# Reading a minibinder interface on an Erysipelothrix HIT domain-containing protein

Target, the HIT domain-containing protein from Erysipelothrix: MTLFQKIIDREIPAYIIYEDEFTLAFLDITQATPGHTLVIPKTPTTSFMSADTKTLAHVQSAAQIVAKRLQERLNVQDFNIISNSGPLAGQTVFHYHVHIIPRYSDKDLIIEHGSHADAIESIYQKISTNPK

Starting minibinder, 88 residues: SEIERRMEAFAAGLEPNARALAYQLLLFIVAEVRRAKKAEAEGGKSAKEAREARFKAEKFFRFLKKNLAPEEVENPEELYALVEEHMQ

The predicted pose of the binder on its target:
Amino acid sequence: MTLFQKIIDREIPAYIIYEDEFTLAFLDITQATPGHTLVIPKTPTTSFMSADTKTLAHVQSAAQIVAKRLQERLNVQDFNIISNSGPLAGQTVFHYHVHIIPRYSDKDLIIEHGSHADAIESIYQKISTNPK
Amino acid sequence: SEIERRMEAFAAGLEPNARALAYQLLLFIVAEVRRAKKAEAEGGKSAKEAREARFKAEKFFRFLKKNLAPEEVENPEELYALVEEHMQ
């Protein structure tokens, strides 16, 4: 039983800000930016990759409701909506969750990345179902 | 505080699932202890708030000990001693 299920069952406290039949949303303790929120399904699901279609729909619908409330209450317009799938992507709790991270400036969240643009055609050939 | 830093440092060394549980519970323990100490400093009008905050901090500490399985955490008594010191 994970942190996720223990919060749902109220065995471990959280700052819960939204709940419906299928989902729960609560503040992420790190507050990467003010209002940083997690949205989770109540059904046990490891990650985005393993969630069924109904679970994905419930979580994304709740995430939109929460983001719109954050927009109104915190007077913020822009958000990152992120789900980390797997340890290389930064997933540390293996329960599907969506991060809602309000953006207040272009420097309040820094994402470093490489570039593989010169490989784009070969990547396309590998993954396309009907390459041209 | 130094005690809070040491609690966070201990928790940072845990396996990811145990670390997530510890961070969550420690956050609430620290918050309730701070609330209790503030209410105690204010004196008799805040005595009920202080007792309630202390009760919650103790409850969350029991959850921490229950949820950090002894086989998953090396020397958990070190963390528990820090929490006990912080709660005083």
């Amino acid at each position: 039983m994970t942190l996720f299920q223990k919060i749902i069952d109220r065995e471990i406290p959280a700052y819960i800000i939204y709940e419906d039949e299928f989902t729960l949303a609560f503040l992420d303790i790190t507050q990467a930016t003010p209002g940083h929120t997690l949205v989770i399904p109540k059904t046990p699901t490891t990650s985005f990759m393993s969630a069924d279609t109904k679970t994905l729909a419930h979580v994304q619908s709740a995430a939109q409701i929460v983001a719109k409330r954050l927009q109104e209450r915190l007077n913020v317009q822009d958000f990152n909506i992120i789900s980390n799938s797997g340890p290389l992507a930064g997933q540390t709790v293996f329960h599907y969750h969506v991060h809602i991270i309000p953006r207040y400036s272009d420097k309040d969240l820094i994402i470093e990345h490489g570039s593989h643009a010169d490989a784009i055609e070969s990547i396309y050939q590998k993954i396309s179902t009907n390459p041209k | 505080s130094e005690i809070e830093r040491r609690m966070e440092a201990f928790a940072a060394g845990l396996e990811p699932n145990a670390r997530a549980l510890a961070y969550q519970l420690l956050l609430f323990i620290v918050a309730e202890v701070r609330r209790a100490k503030k209410a105690e400093a204010e004196g008799g009008k805040s005595a009920k708030e202080a007792r309630e905050a202390r009760f919650k901090a103790e409850k969350f500490f029991r959850f921490l000990k229950k949820n950090l399985a002894p086989e998953e955490v090396e020397n958990p008594e070190e963390l528990y001693a820090l929490v006990e010191e912080h709660m005083q």

The site lay mostly near the target's N-terminus. It took in L3, K6 and I7 on a helix, plus loop residues M1, T2, E11 through Y15, I29, T92 and V93, and the binder faced it with helices 2 and 3. The structures and effects on binding below all came from computation, so treat them as plausible estimates that nobody measured.

Each mutant was built on and compared with the best design at that point, which I call the template.

## Around target K6, I12, P13 and I29

L21M changed a helix 2 leucine that rested against target K6 and I12. Predicted affinity fell, and the leucine stayed. Methionine kept both neighbours and reached target T2 and L3, while binder N17 gained a hydrogen bond to the L3 backbone. These contacts don't explain the loss, though ordering a more flexible side chain may have carried a cost.

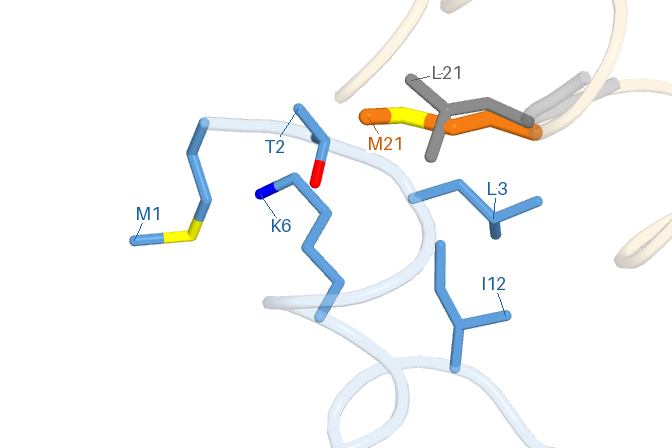
L21M, with the old side chain in gray, the new one in orange, and target M1, T2, L3, K6 and I12 in blue. The close-ups each come from a single predicted structure, whose polar contacts are dashed; the text goes by what most predictions agree on, which may be fewer bonds.

Y23E put a glutamate where a helix 2 tyrosine had leaned on target I29. Predicted affinity dropped sharply. The binder could no longer be placed reliably, so there were no new contacts to read. A charged carboxylate was probably a poor substitute for a ring beside a hydrophobic isoleucine.

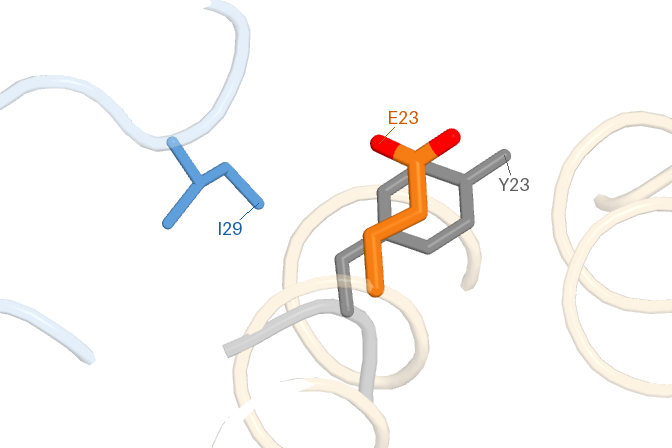
Y23E beside target I29.

On helix 3, N67R replaced an asparagine that lay against target K6 and hydrogen-bonded to it. The result was a large fall in predicted affinity, with no dependable binding geometry. A long, positive side chain next to a positive lysine plausibly turned an attraction into a repulsion.

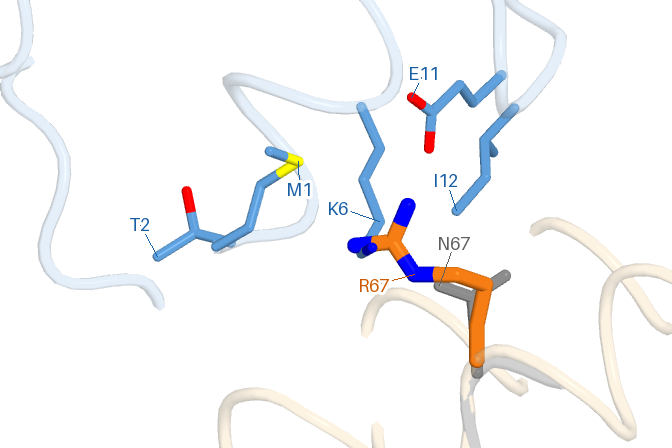
N67R laid onto the template's pose, with target M1, T2, K6, E11 and I12.

L25Y swapped the helix 2 leucine touching target I12 for a tyrosine. Predicted affinity fell steeply, and the arrangement of the complex became uncertain. My reading is that the rigid ring and its hydroxyl did not fit a space suited to leucine.

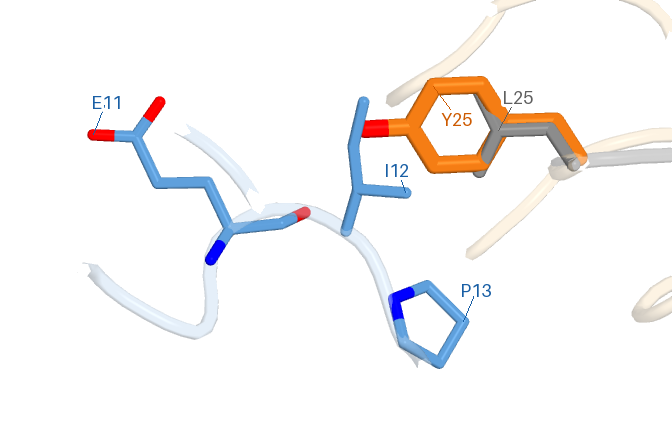
L25Y superimposed on the template's pose, near target E11, I12 and P13.

F60W enlarged the helix 3 ring that sat against target P13. Predicted affinity hardly moved, and the template was kept. Tryptophan met the same proline and found no further partner. Aromatic faces generally pair well with proline, and the smaller ring apparently covered it well enough.

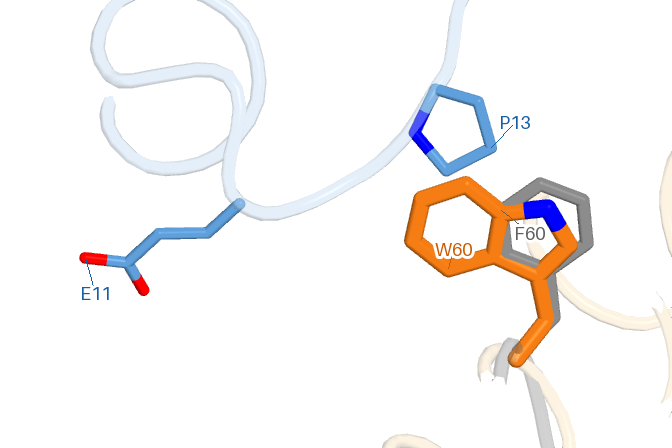
F60W with target E11 and P13.

L25T gave the leucine beside target I12 a shorter, more polar replacement. Here predicted affinity fell a long way, leaving no trustworthy pose. Threonine offers less hydrophobic surface and is less comfortable in a helix. Taken with L25Y, this suggested that the position was particular about both shape and polarity.

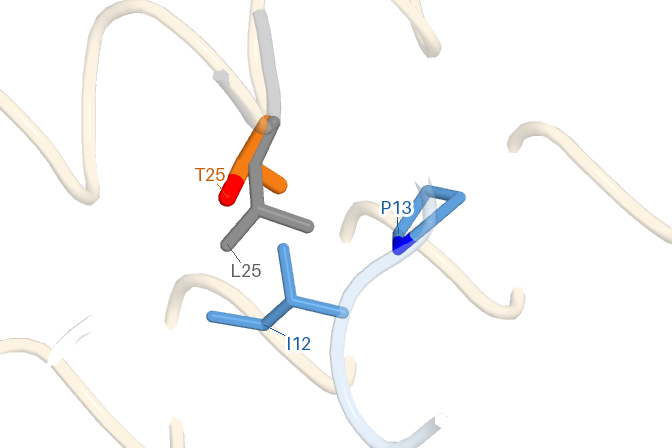
L25T laid onto the template's pose, next to target I12 and P13.

L21W brought tryptophan to the position where leucine contacted target K6 and I12. A severe drop in predicted affinity followed, and the starting design remained the template. No reliable complex emerged, but the double ring may simply have been too bulky for this spot.

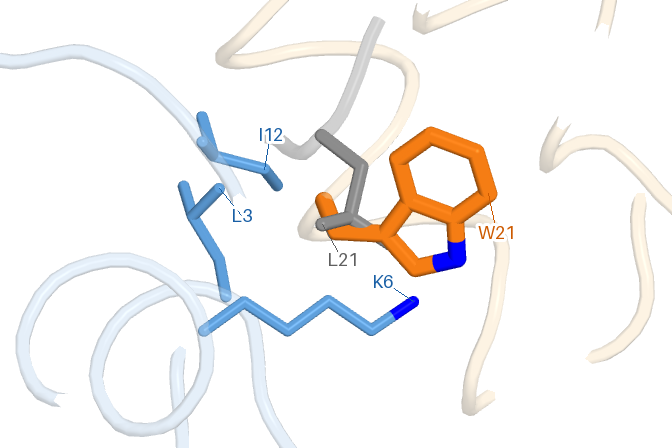
L21W among target L3, K6 and I12.

## Along the target loop from E11 to Y15

L27F+A31L+F60Y altered both helices. Binder L27 had touched target I29, A31 had no consistent partner, and F60 had covered target P13. Predicted affinity rose greatly, and this mutant became the template.

The new F27 spanned target Y15 and I29, binder L31 grazed Y15, and Y60 stayed on the proline. Wider hydrophobic coverage around target Y15 was a likely reason, but the mutations arrived together, so none can be credited alone.

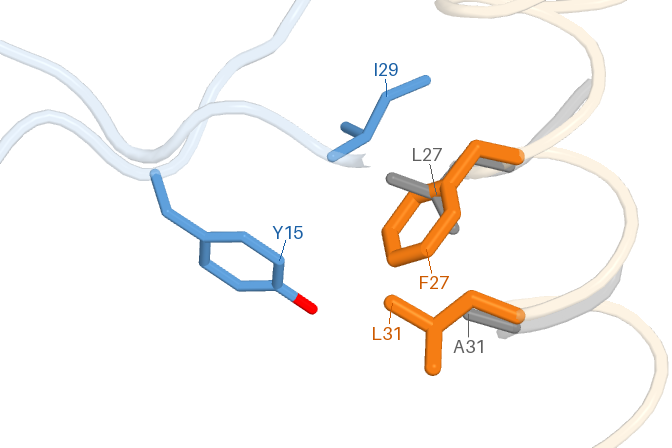
L27F and A31L with target Y15 and I29.

L25M+F28Y+Y60M changed the leucine on target I12, the phenylalanine lying across target P13, A14 and Y15, and the tyrosine on P13. Predicted affinity fell heavily, and the set was dropped.

Each replacement kept its predecessor's partners, but contacts shifted elsewhere. Binder L21 lost target L3 and K6, binder Q24 lost target I12, and binder F63 picked up K6 and I12. The binder may have settled less snugly against the target helix, although the responsible mutation could not be singled out.

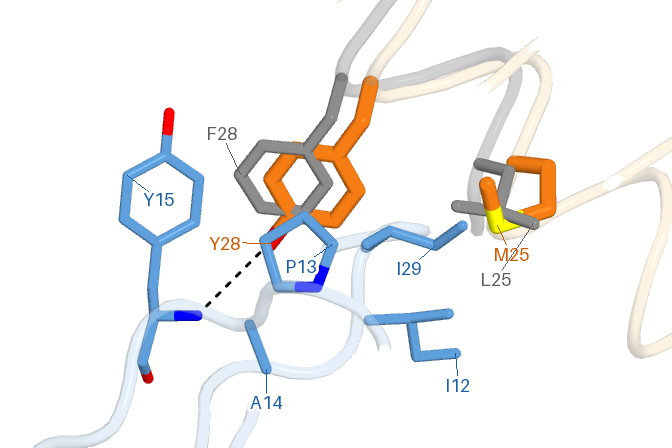
F28Y and L25M with target I12, P13, A14, Y15 and I29.

F63T exchanged a helix 3 phenylalanine, which pressed against target E11, for threonine. Predicted affinity rose, and the mutation was carried forward. Threonine only brushed target E11 and I12. A large nonpolar ring beside a glutamate may have hindered its hydration or crowded the loop, so less contact could have been the better arrangement.

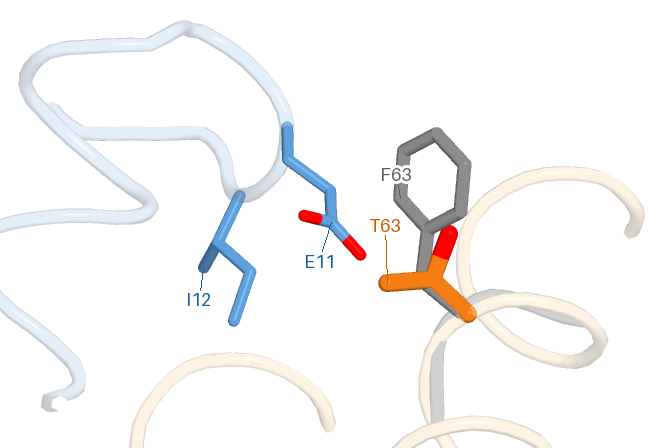
F63T next to target E11 and I12.

## The target's N-terminal helix and neighbouring loops

P70E replaced a helix 3 proline that had made no lasting contact with the target. Predicted affinity went up, and E70 joined the template. The glutamate formed a salt bridge with target K6, the lysine already held by binder N67. Charge complementarity was the simplest explanation and agreed with the N67R result, though removing a proline may also have eased the local backbone.

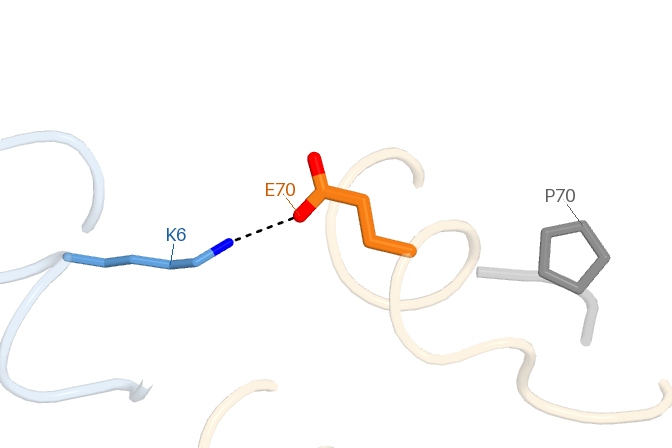
P70E and target K6, with the old binder laid onto the new pose.

F28I substituted a branched aliphatic side chain for the helix 2 ring spanning target P13, A14 and Y15. This lowered predicted affinity, so F28 was retained. Isoleucine still reached P13 and Y15 but missed A14. Binder F27 also lost target Y15, while binder L31 gained it. The flat phenylalanine ring probably both covered the loop and helped position its neighbour.

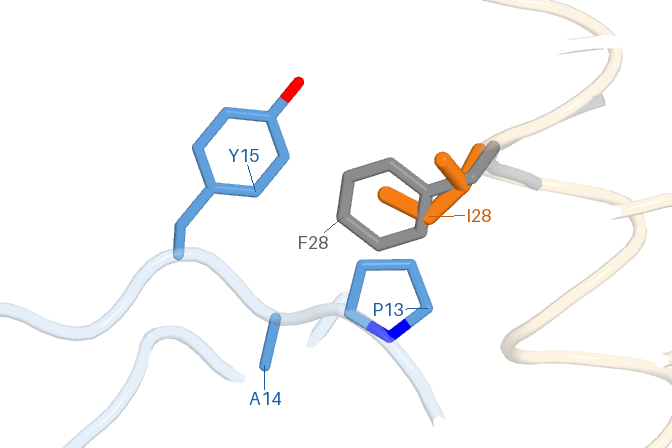
F28I against target P13, A14 and Y15.

Next came Q24R+L31M+N67Y. Binder Q24 had nestled against target L3 and I12 and hydrogen-bonded to the P13 backbone, while L31 had skimmed target Y15 and N67 had bonded to target K6. Predicted affinity fell far below the template's.

Arginine kept the glutamine's contacts and added target I7, A14, F26 and I29. Binder M31 had no stable partner. Binder Y67 lay against target K6 and I12 but hydrogen-bonded to E11 instead of K6. The E70 salt bridge disappeared, as did the contact between binder A20 and target L3. Burying a charge among hydrophobic residues and loosening the hold on the lysine could each have outweighed the added contacts.

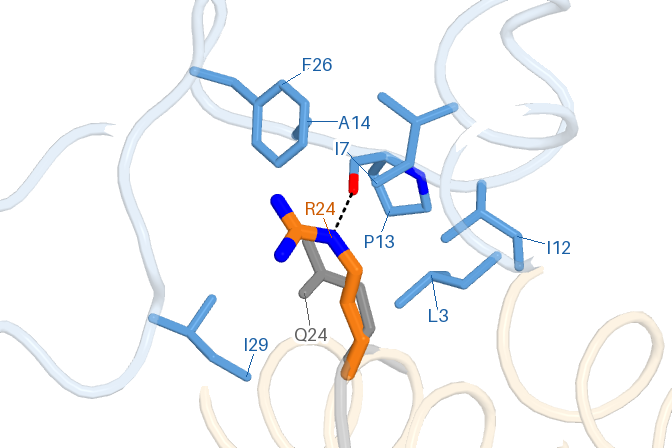
Q24R surrounded by target L3, I7, I12, P13, A14, F26 and I29.

L21F changed a leucine that, in this template, touched target L3 and K6. Predicted affinity stayed about level, and leucine was kept. Phenylalanine added target T2 and I12 without evident benefit. Although methionine and tryptophan had been tried on an earlier template, together the results suggested room for a single rigid ring, with less tolerance for extra flexibility or still more bulk.

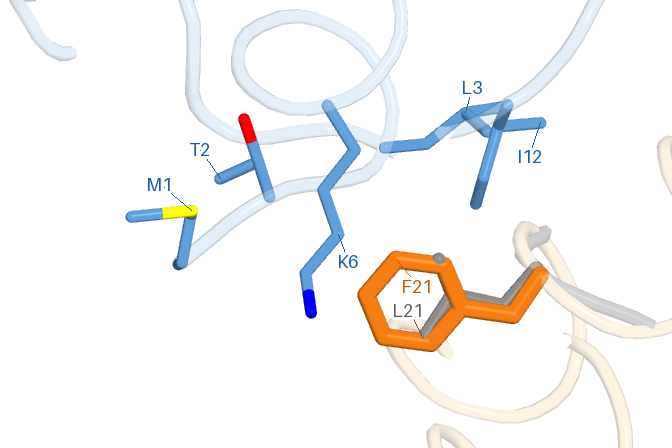
L21F with target M1, T2, L3, K6 and I12.

Q24F+F28L+N67F replaced the glutamine bonded to the target P13 backbone, the ring over target P13 to Y15, and the asparagine bonded to target K6. The fall in predicted affinity was large.

Binder F24 touched target L3, I7, I12, A14 and I29, and binder F67 touched target K6, E11 and I12, but neither ring could supply the former hydrogen bond. Binder L28 reached only the proline, A20 lost target L3, and F27 lost target Y15. Extra hydrophobic contact apparently could not make up for the missing polar bonds and thinner loop coverage, whose separate effects remained unknown.

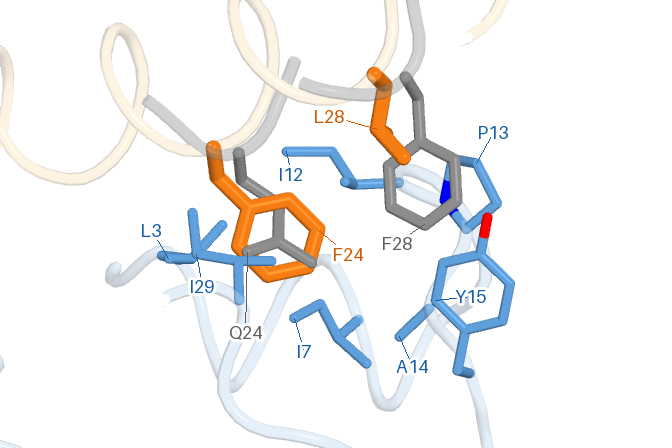
Q24F and F28L with target L3, I7, I12, P13, A14, Y15 and I29.

N17Q lengthened a helix 2 amide that made only glancing contact with target M1, T2 and L3. Predicted affinity was essentially unchanged, and the template stood. Glutamine hydrogen-bonded to the target M1 backbone, while binder A20 lost target L3. The changes may have cancelled, or a bond to a probably mobile chain end may have been worth little.

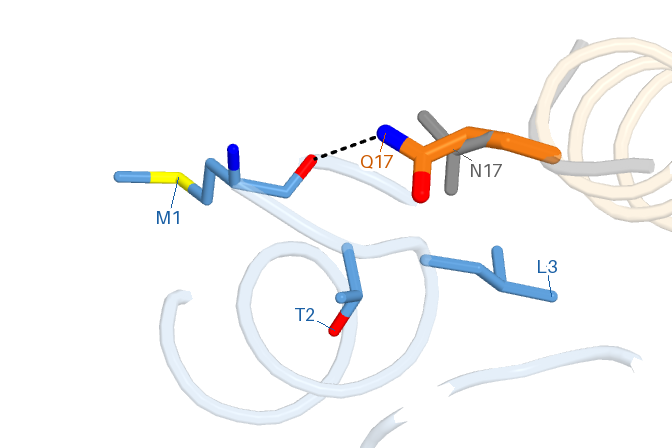
N17Q near target M1, T2 and L3.

## The middle of binder helix 2

A20L+L25E+F28Q changed the alanine on target L3, the leucine on target I12 and the phenylalanine along target P13 to Y15. Predicted affinity plunged, and no convincing placement of the binder remained. Charged and polar groups were probably ill suited to this hydrophobic stretch, and the larger residue at binder position 20 may have added crowding.

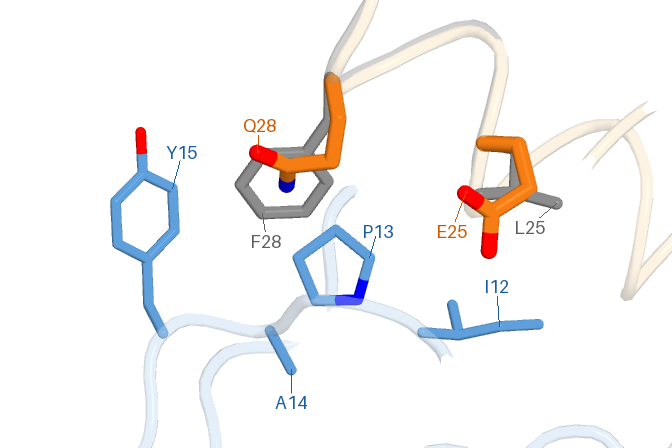
F28Q and L25E laid onto the template's pose, with target I12, P13, A14 and Y15.

F28T put a small polar residue in place of the ring that covered target P13, A14 and Y15. Predicted affinity declined, and the mutation was not kept. Threonine touched only P13, and target Y15 again lost binder F27 and gained L31. As with isoleucine, a shorter, branched side chain seemed unable to stand in for the ring.

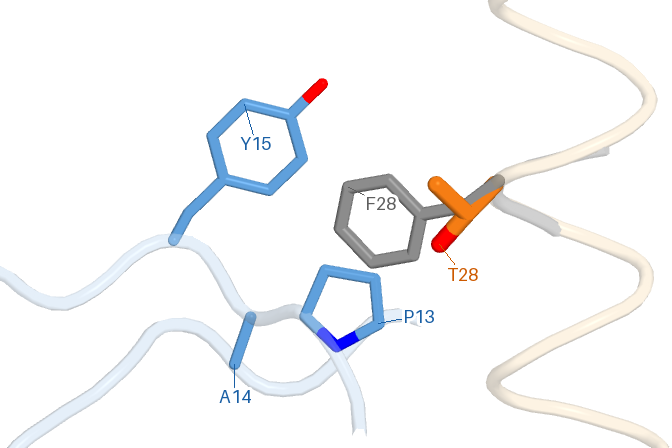
F28T beside target P13, A14 and Y15.

## The interface as a whole

The best design was the P70E mutant, which carried L27F+A31L+F60Y+F63T+P70E relative to the start. Its predicted affinity was far higher than the starting design's, and its interface was modelled with confidence.

Final sequence: SEIERRMEAFAAGLEPNARALAYQLLFFIVLEVRRAKKAEAEGGKSAKEAREARFKAEKYFRTLKKNLAEEEVENPEELYALVEEHMQ

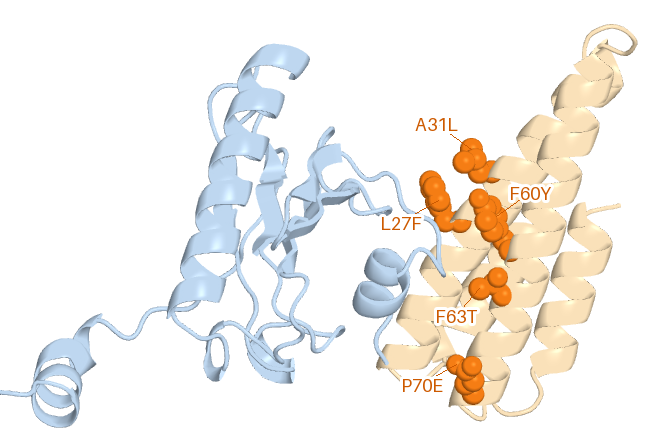
The final complex, with the target in pale blue, the binder in pale orange, and side chains that differ from the start as orange spheres.

On binder helix 2, the predictions favored a closely fitted hydrophobic face: leucine or phenylalanine at 21 against target L3 and K6, leucine at 25 on target I12, and phenylalanine at 28 across target P13 to Y15. Within that face, the best design kept a small A20 against target L3 and a neutral Q24 bonded to the target backbone, though neither was varied alone. F27, bridging target Y15 and I29, was favored as a set with L31 and Y60.

On helix 3, they favored an aromatic ring at 60 over target P13, threonine over phenylalanine at 63 beside target E11, and N67 with E70 to give target K6 a hydrogen bond and an opposite charge.

They argued against a positive charge beside that lysine, methionine or tryptophan at binder position 21, tyrosine or threonine at 25, and loss of the ring at 28. Glutamate at 23 was also disfavored, even though Y23 was not among the final design's main contacts. Several mutants touched more of the target with no gain in predicted affinity, so matching shape and chemistry appeared to matter more than adding contacts.